# Side-chain requirements of a nanobody directed at a CheW-like domain

The site considered here, on a CheW-like domain-containing protein from Pseudomonadales, mixes hydrophobic side chains with charged groups and exposed strand backbone. A binder must cover the former while compensating the latter for any water it displaces.

Target sequence: MDRYFVLPFWLAGQHVAVSLDSVVRVLPALLWTPLPGAPDTVFGLVNVRGQVLPVVDLARRFAWPAAAPALWQPFLWLKTRQRELLVPVEAVEAAASCAAEDFSPAPHPQVPSAFLKGVVRTAEGLLLIQDVEQVLSDADEERLAEALVLARGAHGSD

Starting nanobody (VHH): EVQLVESGGGVVQPGGSLRLSCAASGFTFSNSIMYWYRQAAGIERELIASITSGGLTAYVDSVKGRFTISRDNSENTMYLQMNSLRAEDTGLYYCAARVYESGGVNIYWGQGTLVTVSS

Predicted structure:
């Protein structure tokens, strides 16, 4: 891979990115419905044209400082191996190209490394590329799946 | 069988325009990520533009503002509108697709279409 695209964004004072290969689109802020029994990293659910998507608190997931809430936060719509999901962020920048020579894949996953796909050197410093497969932990995926089953059983729909 | 077929290449003067097409078959086009690459003589193939399944686009700086990637999911076709062409845009243009399959994620390539920008 001689070049690839990333989508930079700001959240909780962090300037980071995800691979554009993992992005469906960017949406304006949406109101979510809380989901009883969901893990603390999940704000709730949003219905986007019939597709029900969990809204994930990425700052909580990564233990970043609390961000001030904003009614117009853009949402990243991301695709992982297990599901599609939404992530509210503070700002999204234009997609950017990165040369392969400036990219270093993630080293052995210690806690910060376990959340990274890699690092890109830019003129402004290092840009951390978050691994979208880490947006929900395995434990939170299980809790979310269980909460969704219980919600279906309580209403007989979903 | 996955197939990607580029068309629309040709010879054009500097400042001119061309529209490339990439017709896709053998996979669910609407769920794919699509790419344009180009290859000039003596240079490795380079990524120049991409479009996500939801329509989010990205471009390298050398083409930004001059090239527009688009897709028509009802026709299983991706396009590249190339305006304000320069001699350095000469090369073989490839479409590529990132496709999710039961065995994992695969990248498929077309055969390429030649664009020549000459005075």
């Amino acid at each position: 891979m001689d070049r690839y695209f990333v989508l930079p964004f700001w959240l909780a004072g962090q300037h980071v990115a995800v691979s554009l290969d993992s992005v469906v689109r960017v949406l304006p802020a949406l109101l979510w419905t809380p989901l009883p029994g969901a893990p603390d990293t999940v704000f709730g659910l949003v219905n986007v044209r019939g597709q029900v998507l969990p809204v994930v608190d990425l700052a909580r997931r990564f233990a970043w400082p609390a961000a001030a809430p904003a009614l117009w936060q853009p949402f990243l719509w991301l695709k992982t191996r297990q599901r599609e999901l939404l992530v509210p962020v503070e700002a999204v920048e234009a997609a950017a190209s990165c040369a392969a020579e400036d990219f270093s894949p993630a080293p052995h996953p210690q806690v910060p490394s376990a959340f990274l796909k890699g690092v890109v050197r830019t003129a402004e410093g290092l840009l951390l590329i978050q691994d979208v497969e880490q947006v929900l932990s395995d434990a939170d995926e299980e809790r979310l799946a269980e909460a969704l089953v219980l919600a279906r059983g309580a209403h007989g729909s979903d | 069988e996955v197939q990607l077929v580029e068309s629309g290449g040709g010879v054009v003067q500097p400042g001119g325009s061309l529209r490339l097409s990439c017709a896709a078959s053998g996979f669910t086009f609407s769920n794919s990520i699509m790419y344009w690459y180009r290859q000039a003589a003596g240079i490795e193939r380079e990524l120049i533009a991409s479009i996500t399944s939801g329509g989010l686009t990205a471009y390298v700086d050398s083409v930004k503002g001059r090239f527009t990637i688009s897709r028509d999911n009802s026709e299983n076709t991706m396009y590249l509108q190339m305006n304000s062409l320069r001699a350095e845009d000469t090369g073989l243009y490839y479409c590529a697709a990132r496709v999710y399959e039961s065995g994992g994620v695969n990248i498929y390539w077309g055969q390429g279409t030649l664009v020549t920008v000459s005075s």

Every outcome below is computed from structures that are themselves predicted, and nothing is measured. Numbering is sequential along each chain and follows no antibody scheme.

Initially, binder Leu47, Ser50, Ala58 and Val60 surround target Phe5, while Thr52 and Leu56 of the binder's CDR2 meet target Leu20 and Val23. Binder Ile33, Tyr35 and Arg98 engage target Asp21, on a helix. Mutations always refer to the binder, and each design is compared with the parent, the best design so far.

## 1. p.Ala58Ile

If p.Ala58Ile goes ahead, the parent is predicted to remain by far the better binder. Ala58, in CDR2, rests its methyl group against target Phe5, whereas the variant cannot be placed reliably. The space beside the ring is probably too small for a branched side chain.

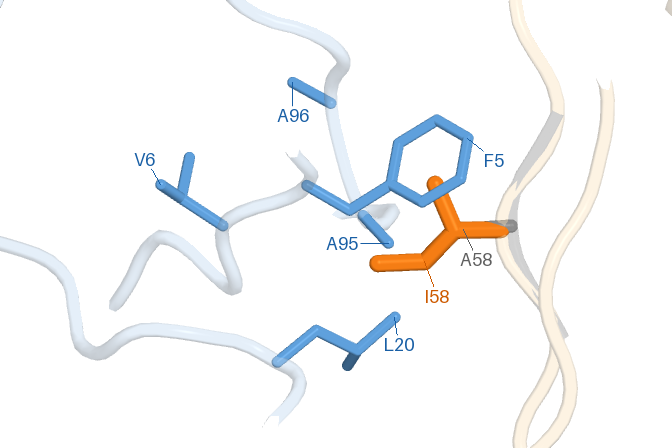
The p.Ala58Ile variant overlaid on the parent's pose, with the old side chain gray, the new one orange, and target residues including Phe5 and Leu20 blue. Here and below, any dashes link polar atoms that lie close in one sampled model; the text follows the consensus of the predictions, so the two can differ.

## 2. p.Leu56Val

Should p.Leu56Val be adopted, the target is expected to be held far more weakly. Leu56 reaches from CDR2 to target Leu7, Leu20 and Val23, and no convincing complex forms with valine. Although also hydrophobic, valine is shorter and may not reach this patch.

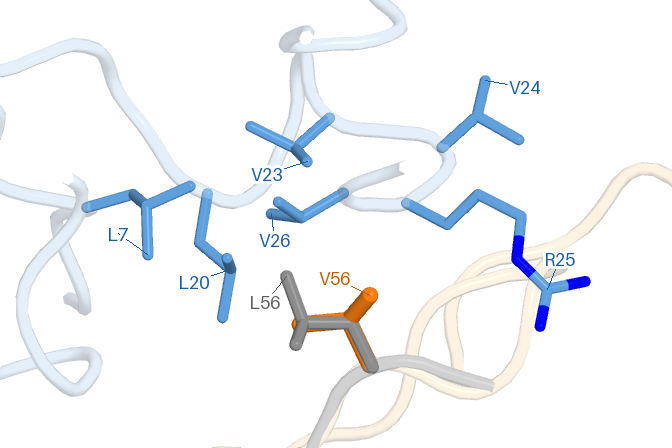
Overlay of p.Leu56Val on the parent's pose, near target Leu7, Leu20 and Val23.

## 3. p.Thr52Gly and p.Tyr100Lys

In this binder, p.Thr52Gly with p.Tyr100Lys sharply reduces predicted binding. Binder Thr52 contacts target Leu20 and Val23 and hydrogen-bonds to the Val24 backbone, while Tyr100 in CDR3 only grazes target Asp21. The variant's placement is uncertain. Losing the threonine contacts is a plausible cause, but this design cannot separate the mutations.

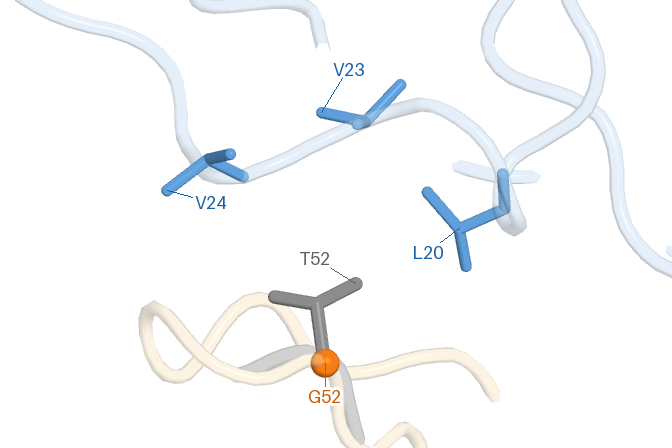
Overlay of p.Thr52Gly on the parent's pose, near target Leu20, Val23 and Val24.

## 4. p.Gly54Met and p.Leu56Glu

Given p.Gly54Met and p.Leu56Glu, the variant is expected to fall far short of the parent. Gly54 in CDR2 lightly brushes target Val24 and Arg25, and binder Leu56 covers hydrophobic surface. No dependable arrangement replaces these contacts. Methionine may crowd the loop, glutamate may be costly to bury, or both.

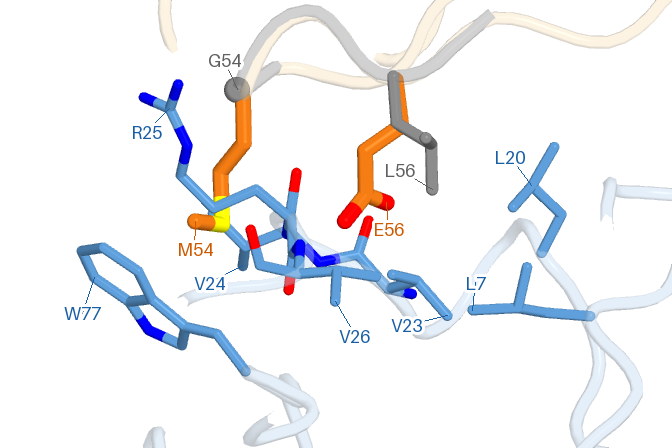
Overlay of p.Gly54Met and p.Leu56Glu on the parent's pose, near target Leu7, Leu20, Val24 and Arg25.

## 5. p.Ile33Pro and p.Thr57Phe

In the variant carrying p.Ile33Pro and p.Thr57Phe, modelled binding is stronger than in the parent. Ile33 in CDR1 lies against target Asp21, which proline only skims. Thr57 in CDR2 has marginal contact with target Ala95, and phenylalanine finds no lasting partner. These contacts do not explain the gain. Both mutations are carried forward.

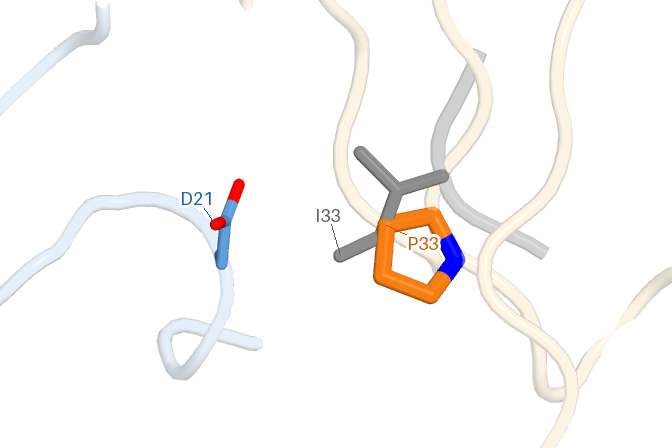
Close-up of p.Ile33Pro beside target Asp21.

## 6. p.Ser50Asp and p.Tyr59Glu

In silico, p.Ser50Asp with p.Tyr59Glu should greatly lower affinity. Within CDR2, Ser50 adjoins target Phe5, and Tyr59 just reaches target Phe5 and Ser97. The variant has no well-defined binding mode, perhaps because carboxylates lose water near the aromatic ring without gaining a partner. Either mutation could be responsible.

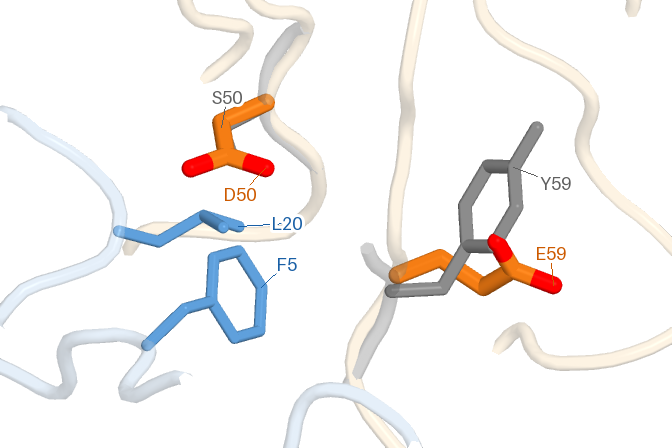
Overlay of p.Ser50Asp and p.Tyr59Glu on the parent's pose, near target Phe5 and Leu20.

## 7. p.Ser53Gly and p.Tyr100Phe

If p.Ser53Gly and p.Tyr100Phe are made, the parent is predicted to be much the better binder. Ser53 in CDR2 grazes target Val24, and binder Tyr100 now leans on target Lys79. The variant's contacts cannot be assigned. Glycine may loosen the loop, or the tyrosine hydroxyl may matter.

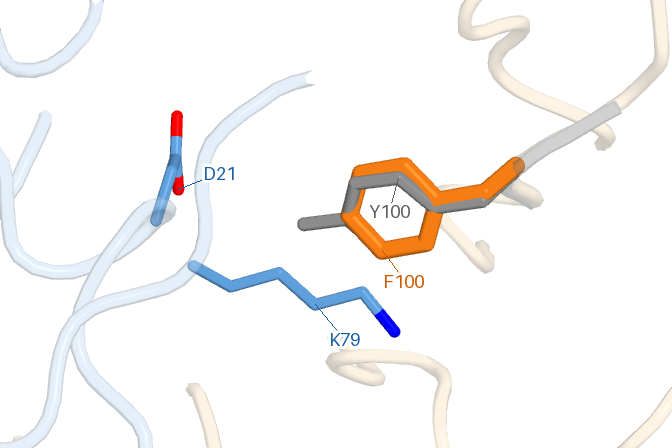
Overlay of p.Tyr100Phe on the parent's pose, near target Asp21 and Lys79.

## 8. p.Ser50Phe

Should p.Ser50Phe be adopted, the modelled hold on the target becomes far weaker. Serine fits against target Phe5, whereas phenylalanine yields no trustworthy complex. A bulky, rigid ring probably cannot be accommodated here, however suitable its hydrophobicity appears.

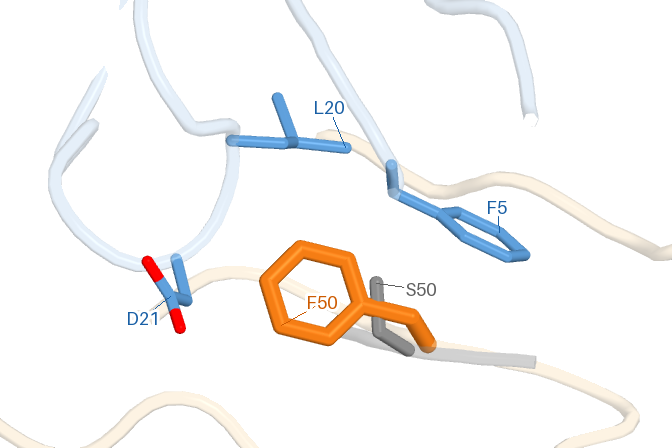
Close-up of p.Ser50Phe with target Phe5, Leu20 and Asp21.

## 9. p.Thr52Gly

In this binder, p.Thr52Gly alone severely reduces computed binding. The parent's threonine touches target Leu20, Val23 and Val24 and hydrogen-bonds to the Val24 backbone. With glycine, the nanobody has no reliable position. This mutation from design 3 is thus damaging by itself, presumably because threonine supplies both nonpolar surface and a polar partner for the strand.

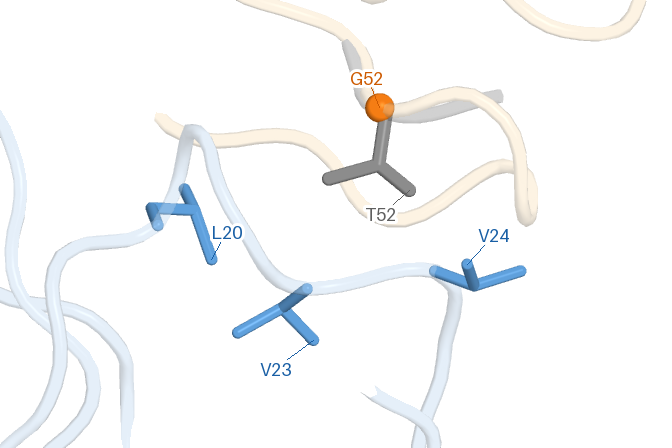
Overlay of p.Thr52Gly on the parent's pose, beside target Leu20, Val23 and Val24.

## 10. p.Ser53Val

Given p.Ser53Val, the variant is expected to bind far less well than the parent. Binder Ser53 scarcely meets target Val24, yet valine leaves the complex poorly defined. So slight a contact does not explain the loss, though serine may help to shape CDR2.

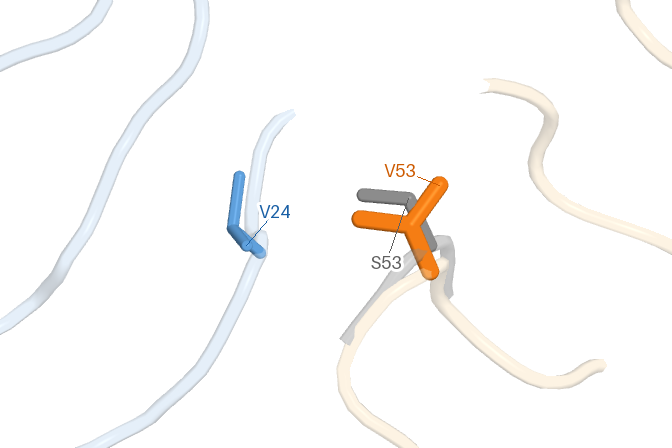
Close-up of p.Ser53Val beside target Val24.

## 11. p.Pro33Ser and p.Tyr59Arg

With p.Pro33Ser and p.Tyr59Arg, the predicted association is much weaker than in the parent. Binder Pro33 only skims target Asp21, as binder Tyr59 does target Phe5 and Ser97, and the variant cannot be positioned with confidence. These light contacts offer little explanation, and either residue might instead support the binder's own conformation.

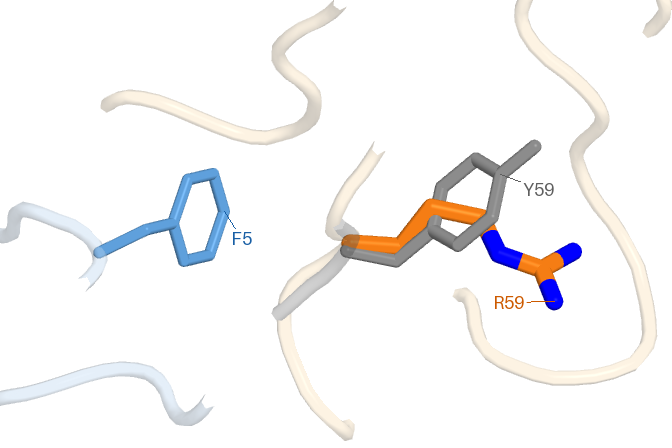
Overlay of p.Tyr59Arg on the parent's pose, near target Phe5.

## 12. p.Tyr35Asn and p.Arg98Ile

In silico, p.Tyr35Asn with p.Arg98Ile should lower affinity substantially. Target Asp21 receives a hydrogen bond from Tyr35 in CDR1 and forms a salt bridge with Arg98 in CDR3. No credible complex survives their joint replacement. Asparagine is shorter and isoleucine uncharged, so the carboxylate probably loses its partners, although their separate contributions are unknown.

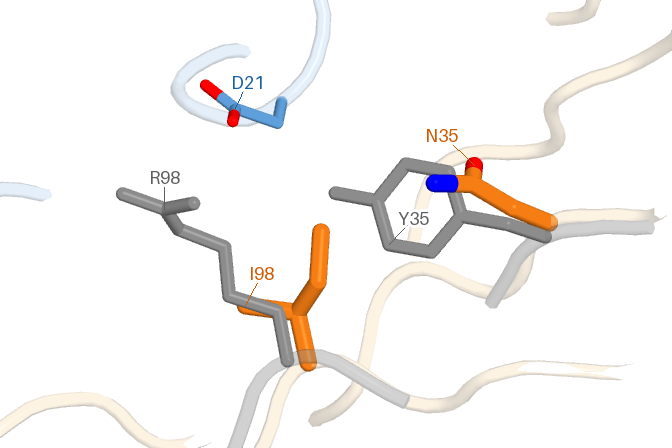
Close-up of p.Tyr35Asn and p.Arg98Ile around target Asp21.

## 13. p.Asn31Asp

If p.Asn31Asp goes ahead, the parent is predicted to be outperformed. Both the old and new CDR1 side chains make only glancing contact with target Lys79. Opposite charges attract without close packing, so the added carboxylate may benefit from the nearby lysine. This design becomes the parent.

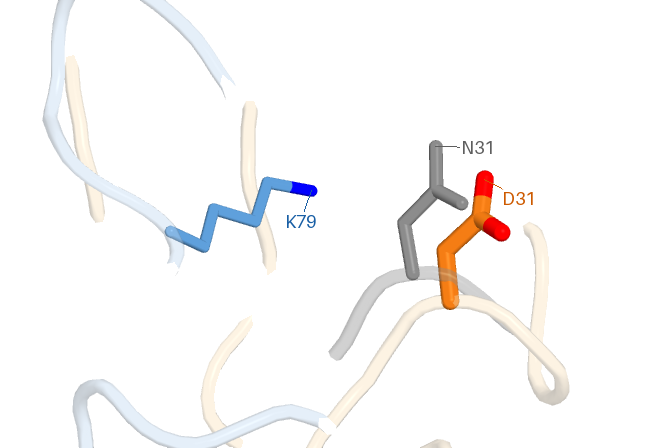
Close-up of p.Asn31Asp beside target Lys79.

## 14. p.Thr52Met and p.Ala58Thr

Should p.Thr52Met and p.Ala58Thr be adopted, the target is expected to be held much more loosely. Binder Thr52 bonds to the backbone of target Val24, and binder Ala58 abuts target Phe5. The variant's geometry is unresolved. Methionine lacks a hydroxyl and threonine adds branching beside the ring, so either could disturb the fit.

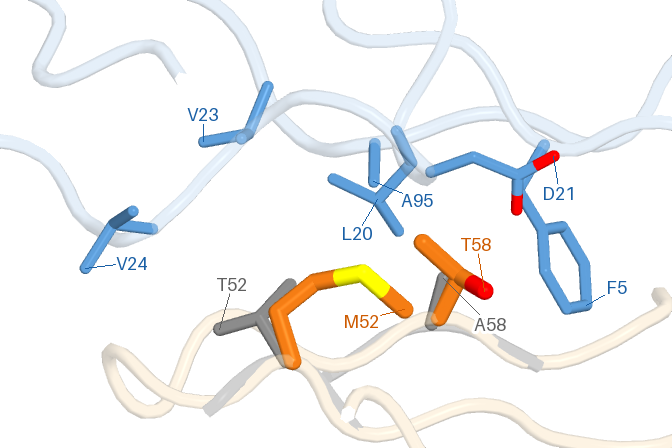
Overlay of p.Thr52Met and p.Ala58Thr on the parent's pose, near target Phe5, Leu20, Val23 and Val24.

## 15. p.Gly54Gln

In this binder, p.Gly54Gln greatly reduces predicted binding. The parent's Gly54 makes a main-chain hydrogen bond with the backbone of target Val24, while the variant has no assured placement. Glycine may permit a turn or a close approach that larger residues hinder.

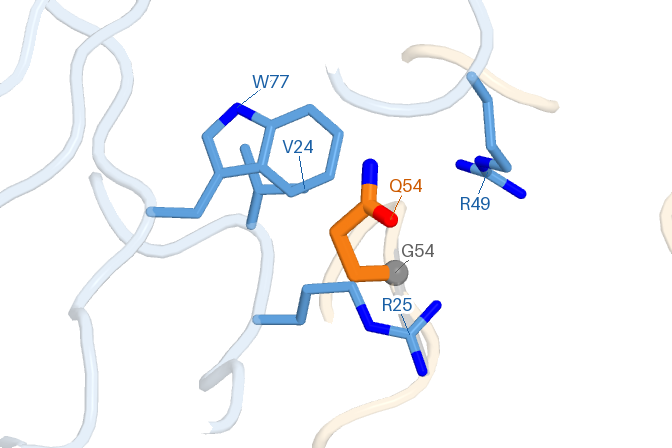
Overlay of p.Gly54Gln on the parent's pose, near target Val24 and Arg25.

## 16. p.Ser50Met and p.Ser102Gly

Given p.Ser50Met and p.Ser102Gly, the variant is expected to surpass the parent. Methionine keeps serine's contact with target Phe5 and also reaches target Leu20, although binder Leu47 loses contact with target Arg3. Position 102 in CDR3 has no persistent target contact before or after. A flexible hydrophobic chain plausibly fills space that a rigid ring cannot, but neither mutation is tested alone. Both are retained.

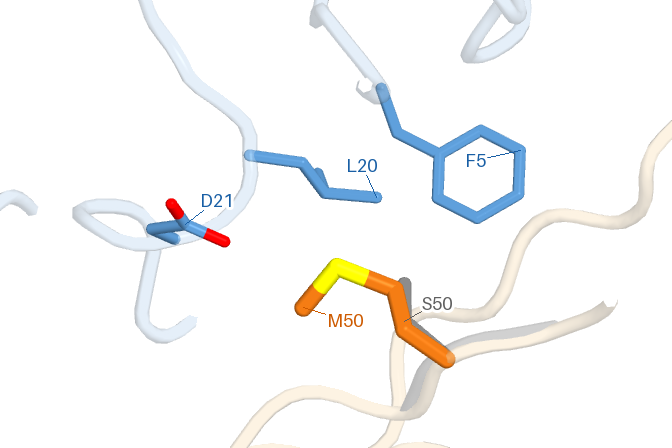
Close-up of p.Ser50Met with target Phe5, Leu20 and Asp21.

## What the target asks of a binder

Design 16 is the best overall and is predicted to bind far better than the start. It carries p.Asn31Asp, p.Ile33Pro, p.Ser50Met, p.Thr57Phe and p.Ser102Gly.

Final sequence: EVQLVESGGGVVQPGGSLRLSCAASGFTFSDSPMYWYRQAAGIERELIAMITSGGLFAYVDSVKGRFTISRDNSENTMYLQMNSLRAEDTGLYYCAARVYEGGGVNIYWGQGTLVTVSS

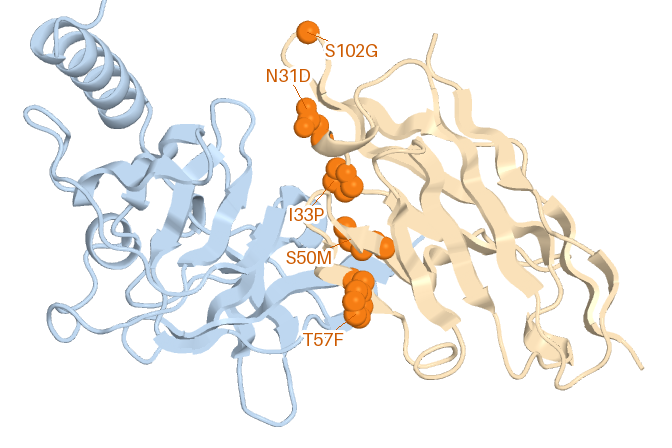
The final complex, with the target pale blue, the binder pale orange, and side chains that differ from the start as orange spheres.

The predictions favor a closely fitted hydrophobic surface around target Phe5, formed by binder Leu47, Val60, a small Ala58 and a flexible Met50. Along the backbone of target Val24, they favor hydrogen bonds from binder Thr52 and Gly54, with serine between them. Leucine is preferred at binder position 56, although in the final model it lies against target Arg25.

Among the polar contacts, the models favor keeping binder Tyr35 and Arg98 on target Asp21, with binder Tyr100 and an acidic residue 31 near target Lys79. Binder Glu44 remains close to the like charge of target Asp2, a possible cost that no design tests.

The predictions disfavor branched bulk at binder positions 53 and 58, phenylalanine at 50, a larger residue at 54, and shortening at 52 or 56. On the weaker evidence of paired mutations, they also discourage charges at 50, 56 and 59.